Scientist: The target is an RxLR effector protein from Phytophthora, possibly a single domain of it: MKYWVSLKKSDKYVMEKLGLQGLQGQALRTHPKYKTLEKFWYKRESSELDDWFNEGLTLYGAWTRLKLDKVPSAQVMKTNEYKIYVHYVKKYDSMVYNFKNGIWQPPIEFGGTDAEIFAKVQVWAAANRPRWYVKEMLELDGLSKSELVANKFYKKFLDLTGKKP

The starting nanobody, numbered sequentially along its chain, is: QVQLVESGGGLVQAGGSLRLSCAASGFTVSDYINHWYRQAPGKEREWVAAIYAGGGRTHYADSVKGRFTISRDNAKNTVYLQMNSLKPEDTAVYYCNVIRFPTMEDYEEYWGQGTQVTVSS

A model of the two together, with the target as the first chain:
């Protein structure tokens, strides 16, 4: 399985090797090897997201590439594309965080729409990112405590985490 | 074998221009994030510019924005730094660098030997 992603093997090839050929629906999802197929899909997605990072794709760039800007706000979090976006945010955040104080870090871009920015805030809150990281990503460095709590995105982060300004 | 070879450095008067080249062999430059760094005497190495894999998105340090342009010629497997409106503060050894992240824990990075740029007042 470790070479199937790097060799760009098809779903058909992988399913044949797992003994899943011809299975659909519930018969596929209940098969003992289905979890291995899901792991292959996840690793392939992760590899594609690594390519996005090397291309310099920003977080809002990923939102638009996934066409999430064209999904009504009430449905956006229910889409598979939204799950891919969250996966990219987590990888991107790890790179920014791990390269903090390095000579270079990935580009930081505030964001495009309220929906996209709130999505990042939820990911940061769930990951318990420190306040300095969230401030840097939201371009809020240098603001007073009163200005910070007036910012709807930072206030949402504080509300989700219970942290003080 | 992987090589990065910088060229195009030299002595130039303030206000002048130079173009640096970074010729690569053993890999394809468009698969990597390509950087220029510089190091002045007695100072720490600083990042100057990046051109990203694939479509060639660019990014610059504030100190050089509007004066320097990074570019890539895929046919020649070469990255360039066009430096205009040079100042004495730009005097440094300039290094090209390439890095790629196939995974979070498995990156590939290579450095050139550097080329000297000296800007006289």
């Amino acid at each position: 399985m470790k070479y199937w992603v790097s060799l760009k093997k098809s779903d058909k090839y992988v399913m044949e090797k797992l003994g899943l050929q011809g299975l659909q629906g519930q018969a596929l999802r209940t098969h003992p090897k289905y979890k291995t197929l899901e792991k292959f899909w996840y690793k392939r997605e992760s590899s594609e997201l690594d390519d996005w990072f090397n291309e310099g794709l920003t977080l809002y760039g990923a939102w638009t590439r996934l066409k999430l800007d064209k999904v009504p706000s009430a449905q956006v979090m229910k889409t598979n594309e939204y799950k891919i976006y969250v996966h990219y945010v987590k990888k991107y955040d790890s790179m920014v965080y791990n390269f903090k104080n390095g000579i270079w870090q990935p580009p930081i871009e505030f964001g495009g729409t309220d929906a996209e920015i709130f999505a990042k805030v939820q990911v940061w809150a769930a990951a318990n990112r420190p306040r300095w990281y969230v401030k840097e990503m939201l371009e809020l460095d240098g603001l007073s405590k009163s200005e910070l709590v007036a910012n709807k995105f930072y206030k949402k982060f504080l509300d989700l985490t219970g942290k003080k300004p | 074998q992987v090589q990065l070879v910088e060229s195009g450095g030299g002595l130039v008067q303030a206000g002048g221009s130079l173009r640096l080249s970074c010729a690569a062999s053993g890999f394809t430059v468009s698969d990597y994030i390509n950087h220029w760094y510089r190091q002045a005497p007695g100072k720490e190495r600083e990042w100057v510019a990046a051109i990203y894999a694939g479509g060639g998105r660019t990014h610059y340090a504030d100190s050089v924005k509007g004066r320097f342009t990074i570019s890539r010629d895929n046919a020649k497997n070469t990255v360039y730094l066009q430096m205009n409106s040079l100042k004495p503060e730009d005097t440094a050894v300039y290094y090209c660098n390439v890095i790629r992240f196939p995974t979070m824990e498995d990156y590939e990075e290579y450095w050139g030997q550097g080329t000297q740029v000296t800007v006289s007042s």

Colleague: All the structures and effects on binding here are a model's predictions, presumably reasonable but never measured.

Scientist: The first mutant changes the nanobody's Y to L at position 52, F to T at position 101 and P to N at position 102. What happens?

Colleague: It ranks far worse than the start, with no reliable pose. In the starting design, Y52 in CDR2 lies against the target's E55, G56, W104 and P107. F101 in CDR3 nestles among target residues F53, M95, F99 and W104, its backbone hydrogen-bonded to N54, while P102 only grazes the target's D50. Losing the aromatic rings probably hurts, but the swaps can't be judged separately.

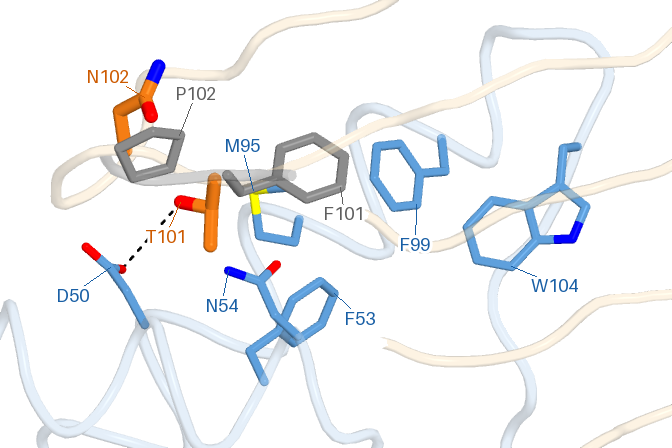
F to T at position 101 and P to N at position 102 near target D50, F53, M95 and W104, with old side chains gray, new ones orange and target residues blue. Dashes in these pictures mark polar contacts in a single prediction; the text goes by what most predictions agree on, which may be fewer bonds.

Scientist: What about I to M at position 99, in CDR3?

Colleague: The modelled interaction gets stronger, and this mutant becomes the incumbent. I99 has no lasting contact, whereas M99 rests on the target's W104. The longer, flexible, unbranched side chain presumably reaches a ring that isoleucine cannot. Meanwhile the binder's R57 picks up target L57 and loses a hydrogen bond to the backbone of G56.

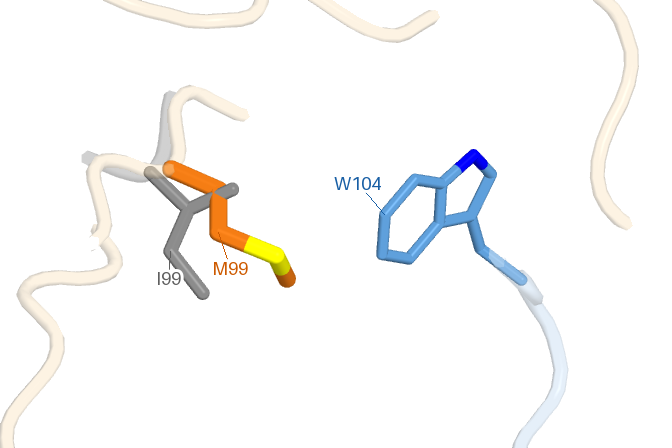
I to M at position 99, with target W104.

Scientist: And R to I at position 57, in CDR2?

Colleague: Predicted binding is essentially unchanged, so the incumbent stays. R57 hydrogen-bonds to the backbone of target E55 and leans on L57, but sits near the target's similarly charged R65. Isoleucine merely brushes E55, G56 and L57, and the binder's Y52 loses touch with target P107. Relief from repulsion may offset the lost contacts.

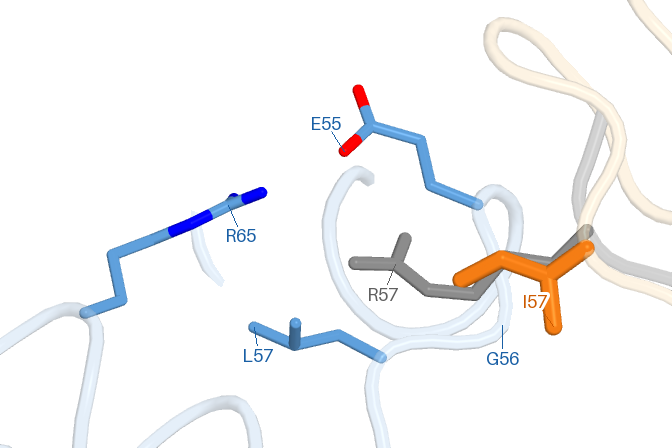
R to I at position 57, with target E55, G56, L57 and R65.

Scientist: How does F to W at position 101 fare?

Colleague: It underperforms badly in silico, and the model can no longer place the nanobody with confidence. Tryptophan is still aromatic, so aromatic character alone isn't enough. The hydrophobic pocket formed by target F53, M95, F99 and W104 may suit phenylalanine too closely to take a double ring.

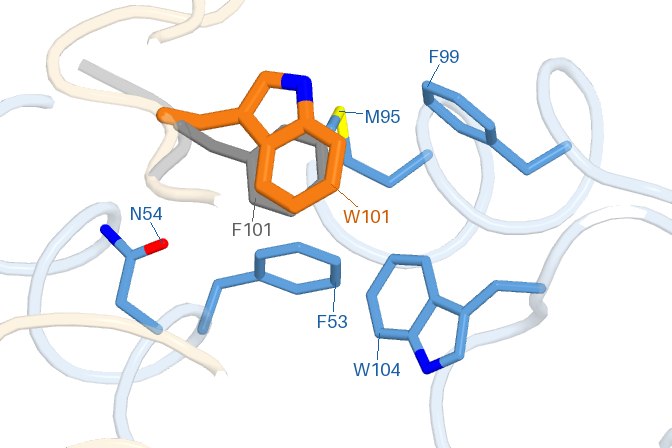
F to W at position 101, with target F53, N54, M95, F99 and W104.

Scientist: Suppose we combine I to V at position 33, Y to P at position 52 and F to V at position 101.

Colleague: That ranks far below the incumbent and yields no dependable pose. I33 in CDR1 and Y52 both normally touch the target's N54, and F101 fills the hydrophobic pocket. Each replacement is smaller, and proline also constrains the backbone, so any of them could be responsible.

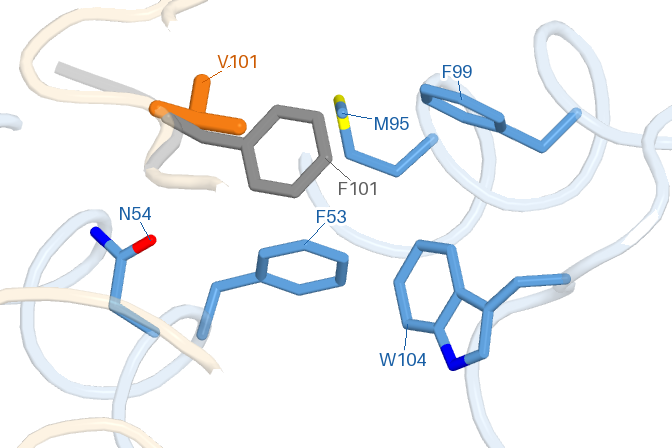
F to V at position 101, laid onto the earlier design's pose, with target F53, N54, M95, F99 and W104.

Scientist: What does I to N at position 33 do alone?

Colleague: Predicted binding is sharply reduced, leaving no convincing pose. Although the target's N54 is polar, the binder's I33 meets it through close packing. Asparagine is similar in size but wants water or hydrogen-bond partners, so I infer that this spot needs a nonpolar surface.

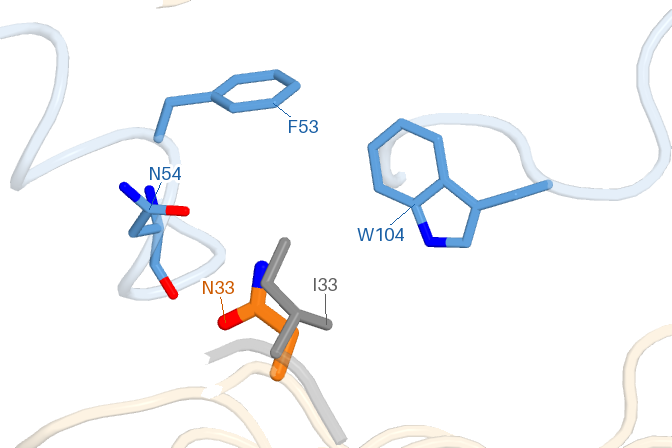
I to N at position 33, with target F53, N54 and W104.

Scientist: Take R to P at position 100, in CDR3.

Colleague: The modelled interaction gets much weaker, and the pose becomes uncertain. In the incumbent, R100 forms a salt bridge with the target's D51. Proline removes the positive charge and restricts the backbone right beside the binder's F101. Either effect could unsettle the loop.

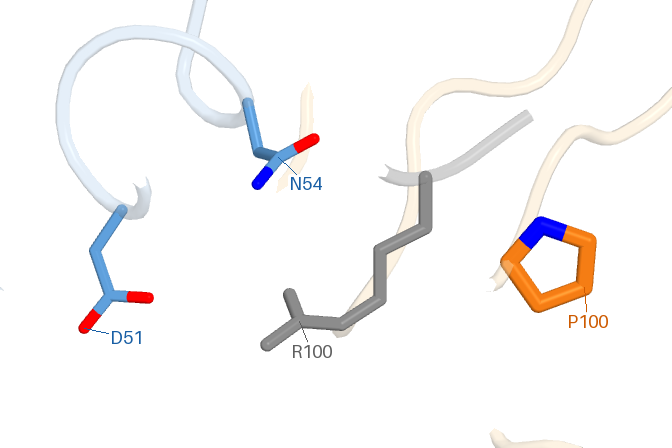
R to P at position 100, laid onto the earlier design's pose, with target D51 and N54.

Scientist: How about A to Y at position 53, in CDR2?

Colleague: It ranks much worse, without a trustworthy pose. The binder's A53 sits against target N54, and their backbones share a hydrogen bond. Such a close approach probably leaves room for a methyl group but not for a tyrosine ring.

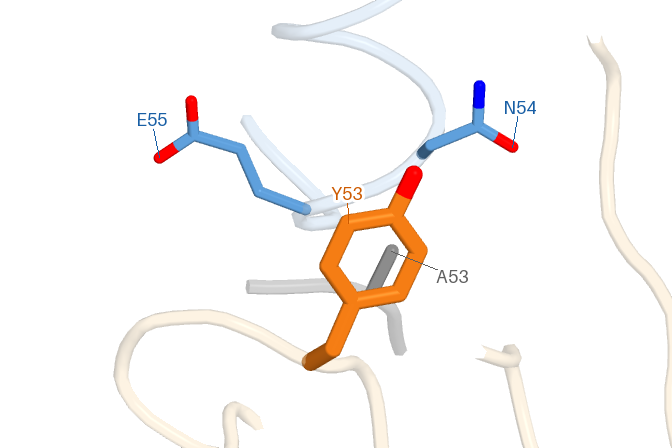
A to Y at position 53, with target N54 and E55.

Scientist: And A to Y at position 53 together with F to T at position 101 and P to N at position 102?

Colleague: This mutant underperforms by a wide margin in silico, with no settled pose. Besides adding bulk beside target N54, it puts a small polar residue in place of the pocket-filling ring and replaces the proline near target D50. Since the tyrosine alone already costs the pose, we learn little about the other swaps.

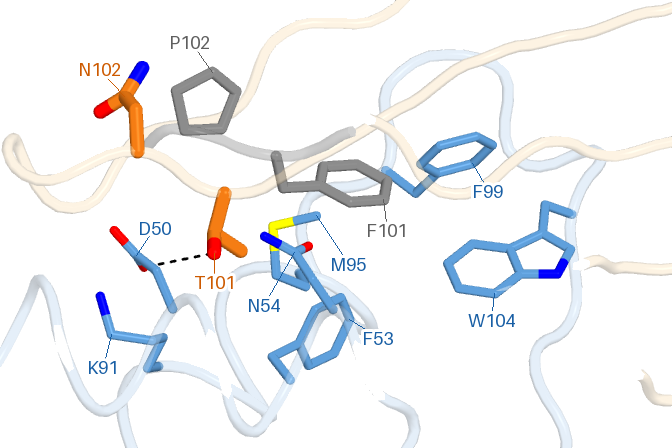
F to T at position 101 and P to N at position 102, with target D50, F53, N54, K91, M95, F99 and W104.

Scientist: What comes of H to N at position 35, in CDR1?

Colleague: Predicted binding is improved, and N35 joins M99 in the new incumbent. H35 presses against the target's W104, whereas asparagine only skims it, and the binder's R57 gains contact with target G56. Those contacts don't clearly explain the gain. Perhaps a smaller polar side chain gives the tryptophan more room.

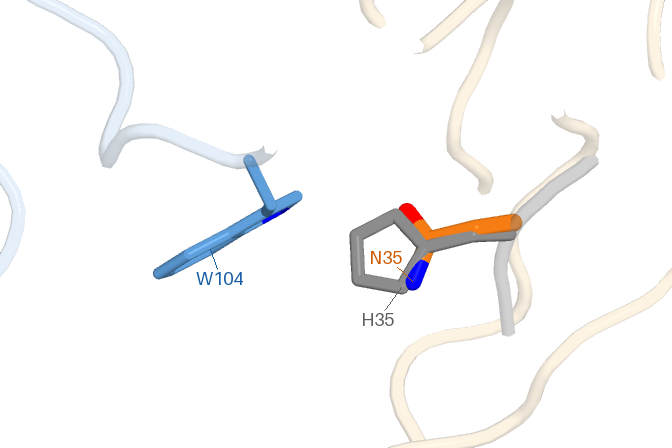
H to N at position 35, with target W104.

Scientist: Next is R to E at position 57, R to L at position 100 and Y to F at position 107.

Colleague: The modelled interaction gets far weaker. The binder's E57 avoids the like-charge pairing with target R65, but loses the hydrogen bond to E55 and hardly touches that acidic residue or G56. L100 lacks even the light contact R100 now has with target N54. F107 in CDR3 rests on target F99, as Y107 does.

Elsewhere, the binder's M99 and M104 gain target F99 and Y92 respectively, its W47 and H59 lose I103 and P107, and its E105 comes near the similarly charged D50. The interface seems to shift, and no single swap can take the blame.

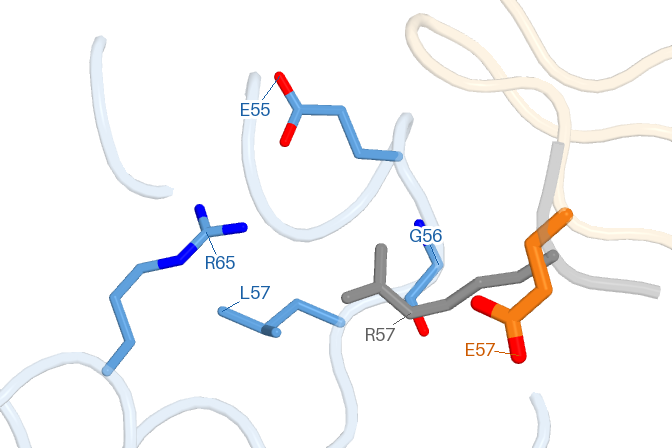
R to E at position 57, with target E55, G56, L57 and R65.

Scientist: What about S to R at position 30, Y to F at position 52 and Y to R at position 107?

Colleague: It outperforms the incumbent in silico, so all three swaps carry forward. Neither residue at position 30, in CDR1, holds a steady contact. F52 covers the same target residues as Y52, namely N54, E55, G56, W104 and P107, suggesting that the hydroxyl is dispensable. R107 still lies on target F99, and arginine can pair well with an aromatic face.

The binder's N35 also gains a hydrogen bond to target W104, while its framework W47 loses I103. That bond may help, but the credit belongs to the combination.

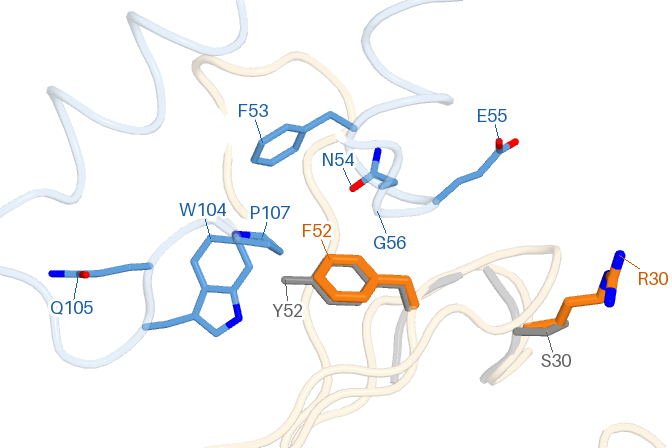
Y to F at position 52 and S to R at position 30, with target N54, E55, G56, W104, P107 and their neighbors.

Scientist: Now consider F to H at position 52, R to Y at position 57 and F to Q at position 101.

Colleague: Predicted binding is greatly reduced, and no credible pose emerges. Both phenylalanines that touch target W104 become more polar, and tyrosine replaces the arginine that bonds to the backbone of target E55. Burying glutamine in a hydrophobic pocket is likely costly, though that swap isn't isolated.

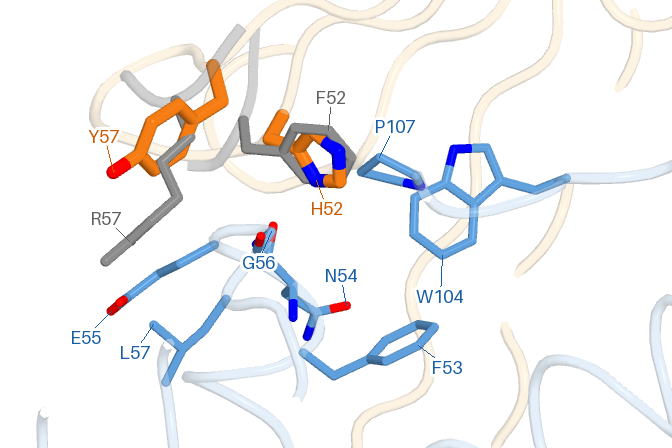
F to H at position 52 and R to Y at position 57, with target N54, E55, G56, L57, W104, P107 and F53.

Scientist: How does P to Y at position 102 compare?

Colleague: It ranks worse. Both residues make only glancing contact with target D50, so the ring adds little. The binder's R57 gives up its packing on target G56 and L57, but bonds to the G56 backbone and moves away from R65. Framework residues R45 and W47 gain target I103 and W104 respectively. These mixed changes don't settle the cause, though proline may help shape CDR3.

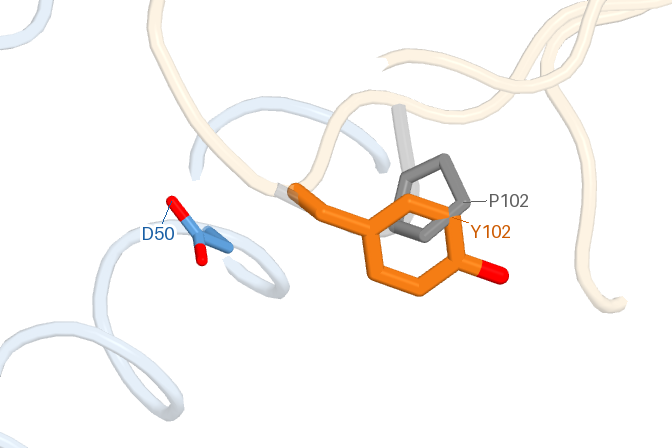
P to Y at position 102, with target D50.

Scientist: And R to L at position 100 by itself?

Colleague: It underperforms heavily in silico, with the pose left in doubt. R100 only grazes target N54 in the incumbent, so direct contact hardly explains this. Since every mutant replacing it fares poorly, arginine may support the loop or complement the acidic surface around target D51.

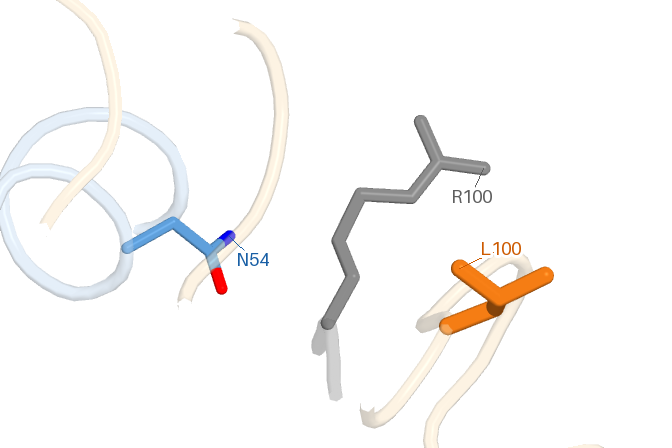
R to L at position 100, laid onto the earlier design's pose, with target N54.

Scientist: What happens with R to T at position 57, F to H at position 101 and T to D at position 103?

Colleague: The ranking is far worse, and the nanobody has no reliable placement. Threonine probably cannot match arginine's reach to target E55, and histidine brings polarity into the hydrophobic pocket. T103 in CDR3 just brushes target D50, so aspartate there could be repelled. Their separate effects are unknown.

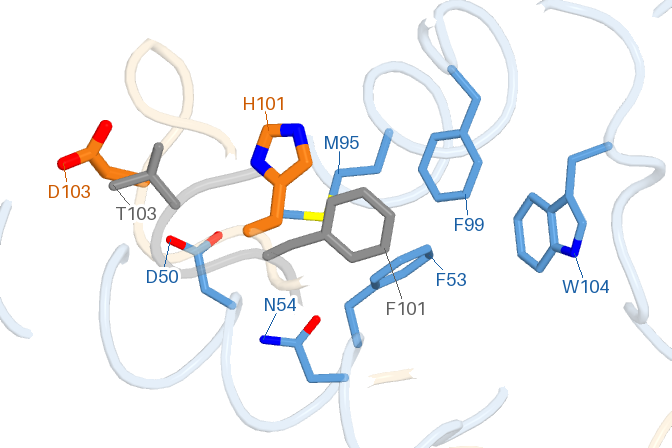
F to H at position 101 and T to D at position 103, with target D50, F53, N54, M95, F99 and W104.

Scientist: And M to A at position 99?

Colleague: The modelled interaction gets much weaker. Alanine loses methionine's contact with target W104, and the binder's M104 slips off target D50. Together with the isoleucine comparison, this suggests that position 99 needs enough reach to meet the tryptophan.

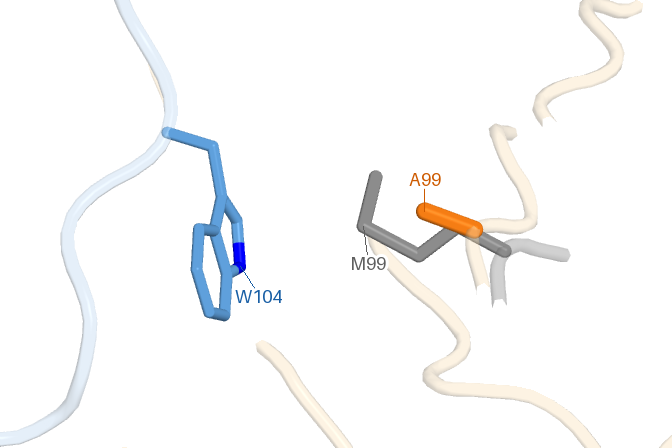
M to A at position 99, with target W104.

Scientist: Which design comes out best overall?

Colleague: The incumbent carrying R30, N35, F52, M99 and R107. It ranks far better than the start, and its predicted interface is confident. Its sequence is: QVQLVESGGGLVQAGGSLRLSCAASGFTVRDYINNWYRQAPGKEREWVAAIFAGGGRTHYADSVKGRFTISRDNAKNTVYLQMNSLKPEDTAVYYCNVMRFPTMEDREEYWGQGTQVTVSS

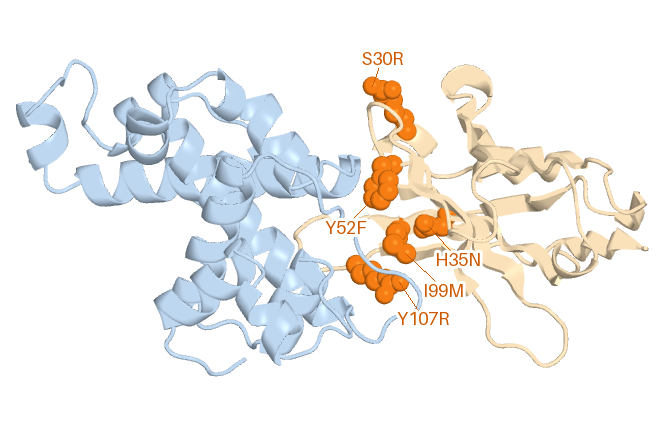
The whole final complex, with the target pale blue, the binder pale orange and side chains that differ from the start as orange spheres.

Scientist: So what does this target want from a binder?

Colleague: The predictions favor surrounding the target's W104 and fitting closely against its N54. On the binder, that means phenylalanine at 101 for the hydrophobic pocket, a long nonpolar methionine at 99, an aromatic ring at 52, nonpolar isoleucine at 33, small alanine at 53 and compact, polar asparagine at 35. Around this core, the binder's Y37 meets target I103, H59 meets P107, R107 meets F99, and M104 lies across D50, F53, K91 and M95.

They also favor keeping the binder's R100 and P102 despite their slight contacts, while position 57 accepts either arginine or isoleucine. The things to avoid are bulk at 53, a polar residue at 33, a short side chain at 99 and replacing F101, since every mutant that does so loses its predicted pose.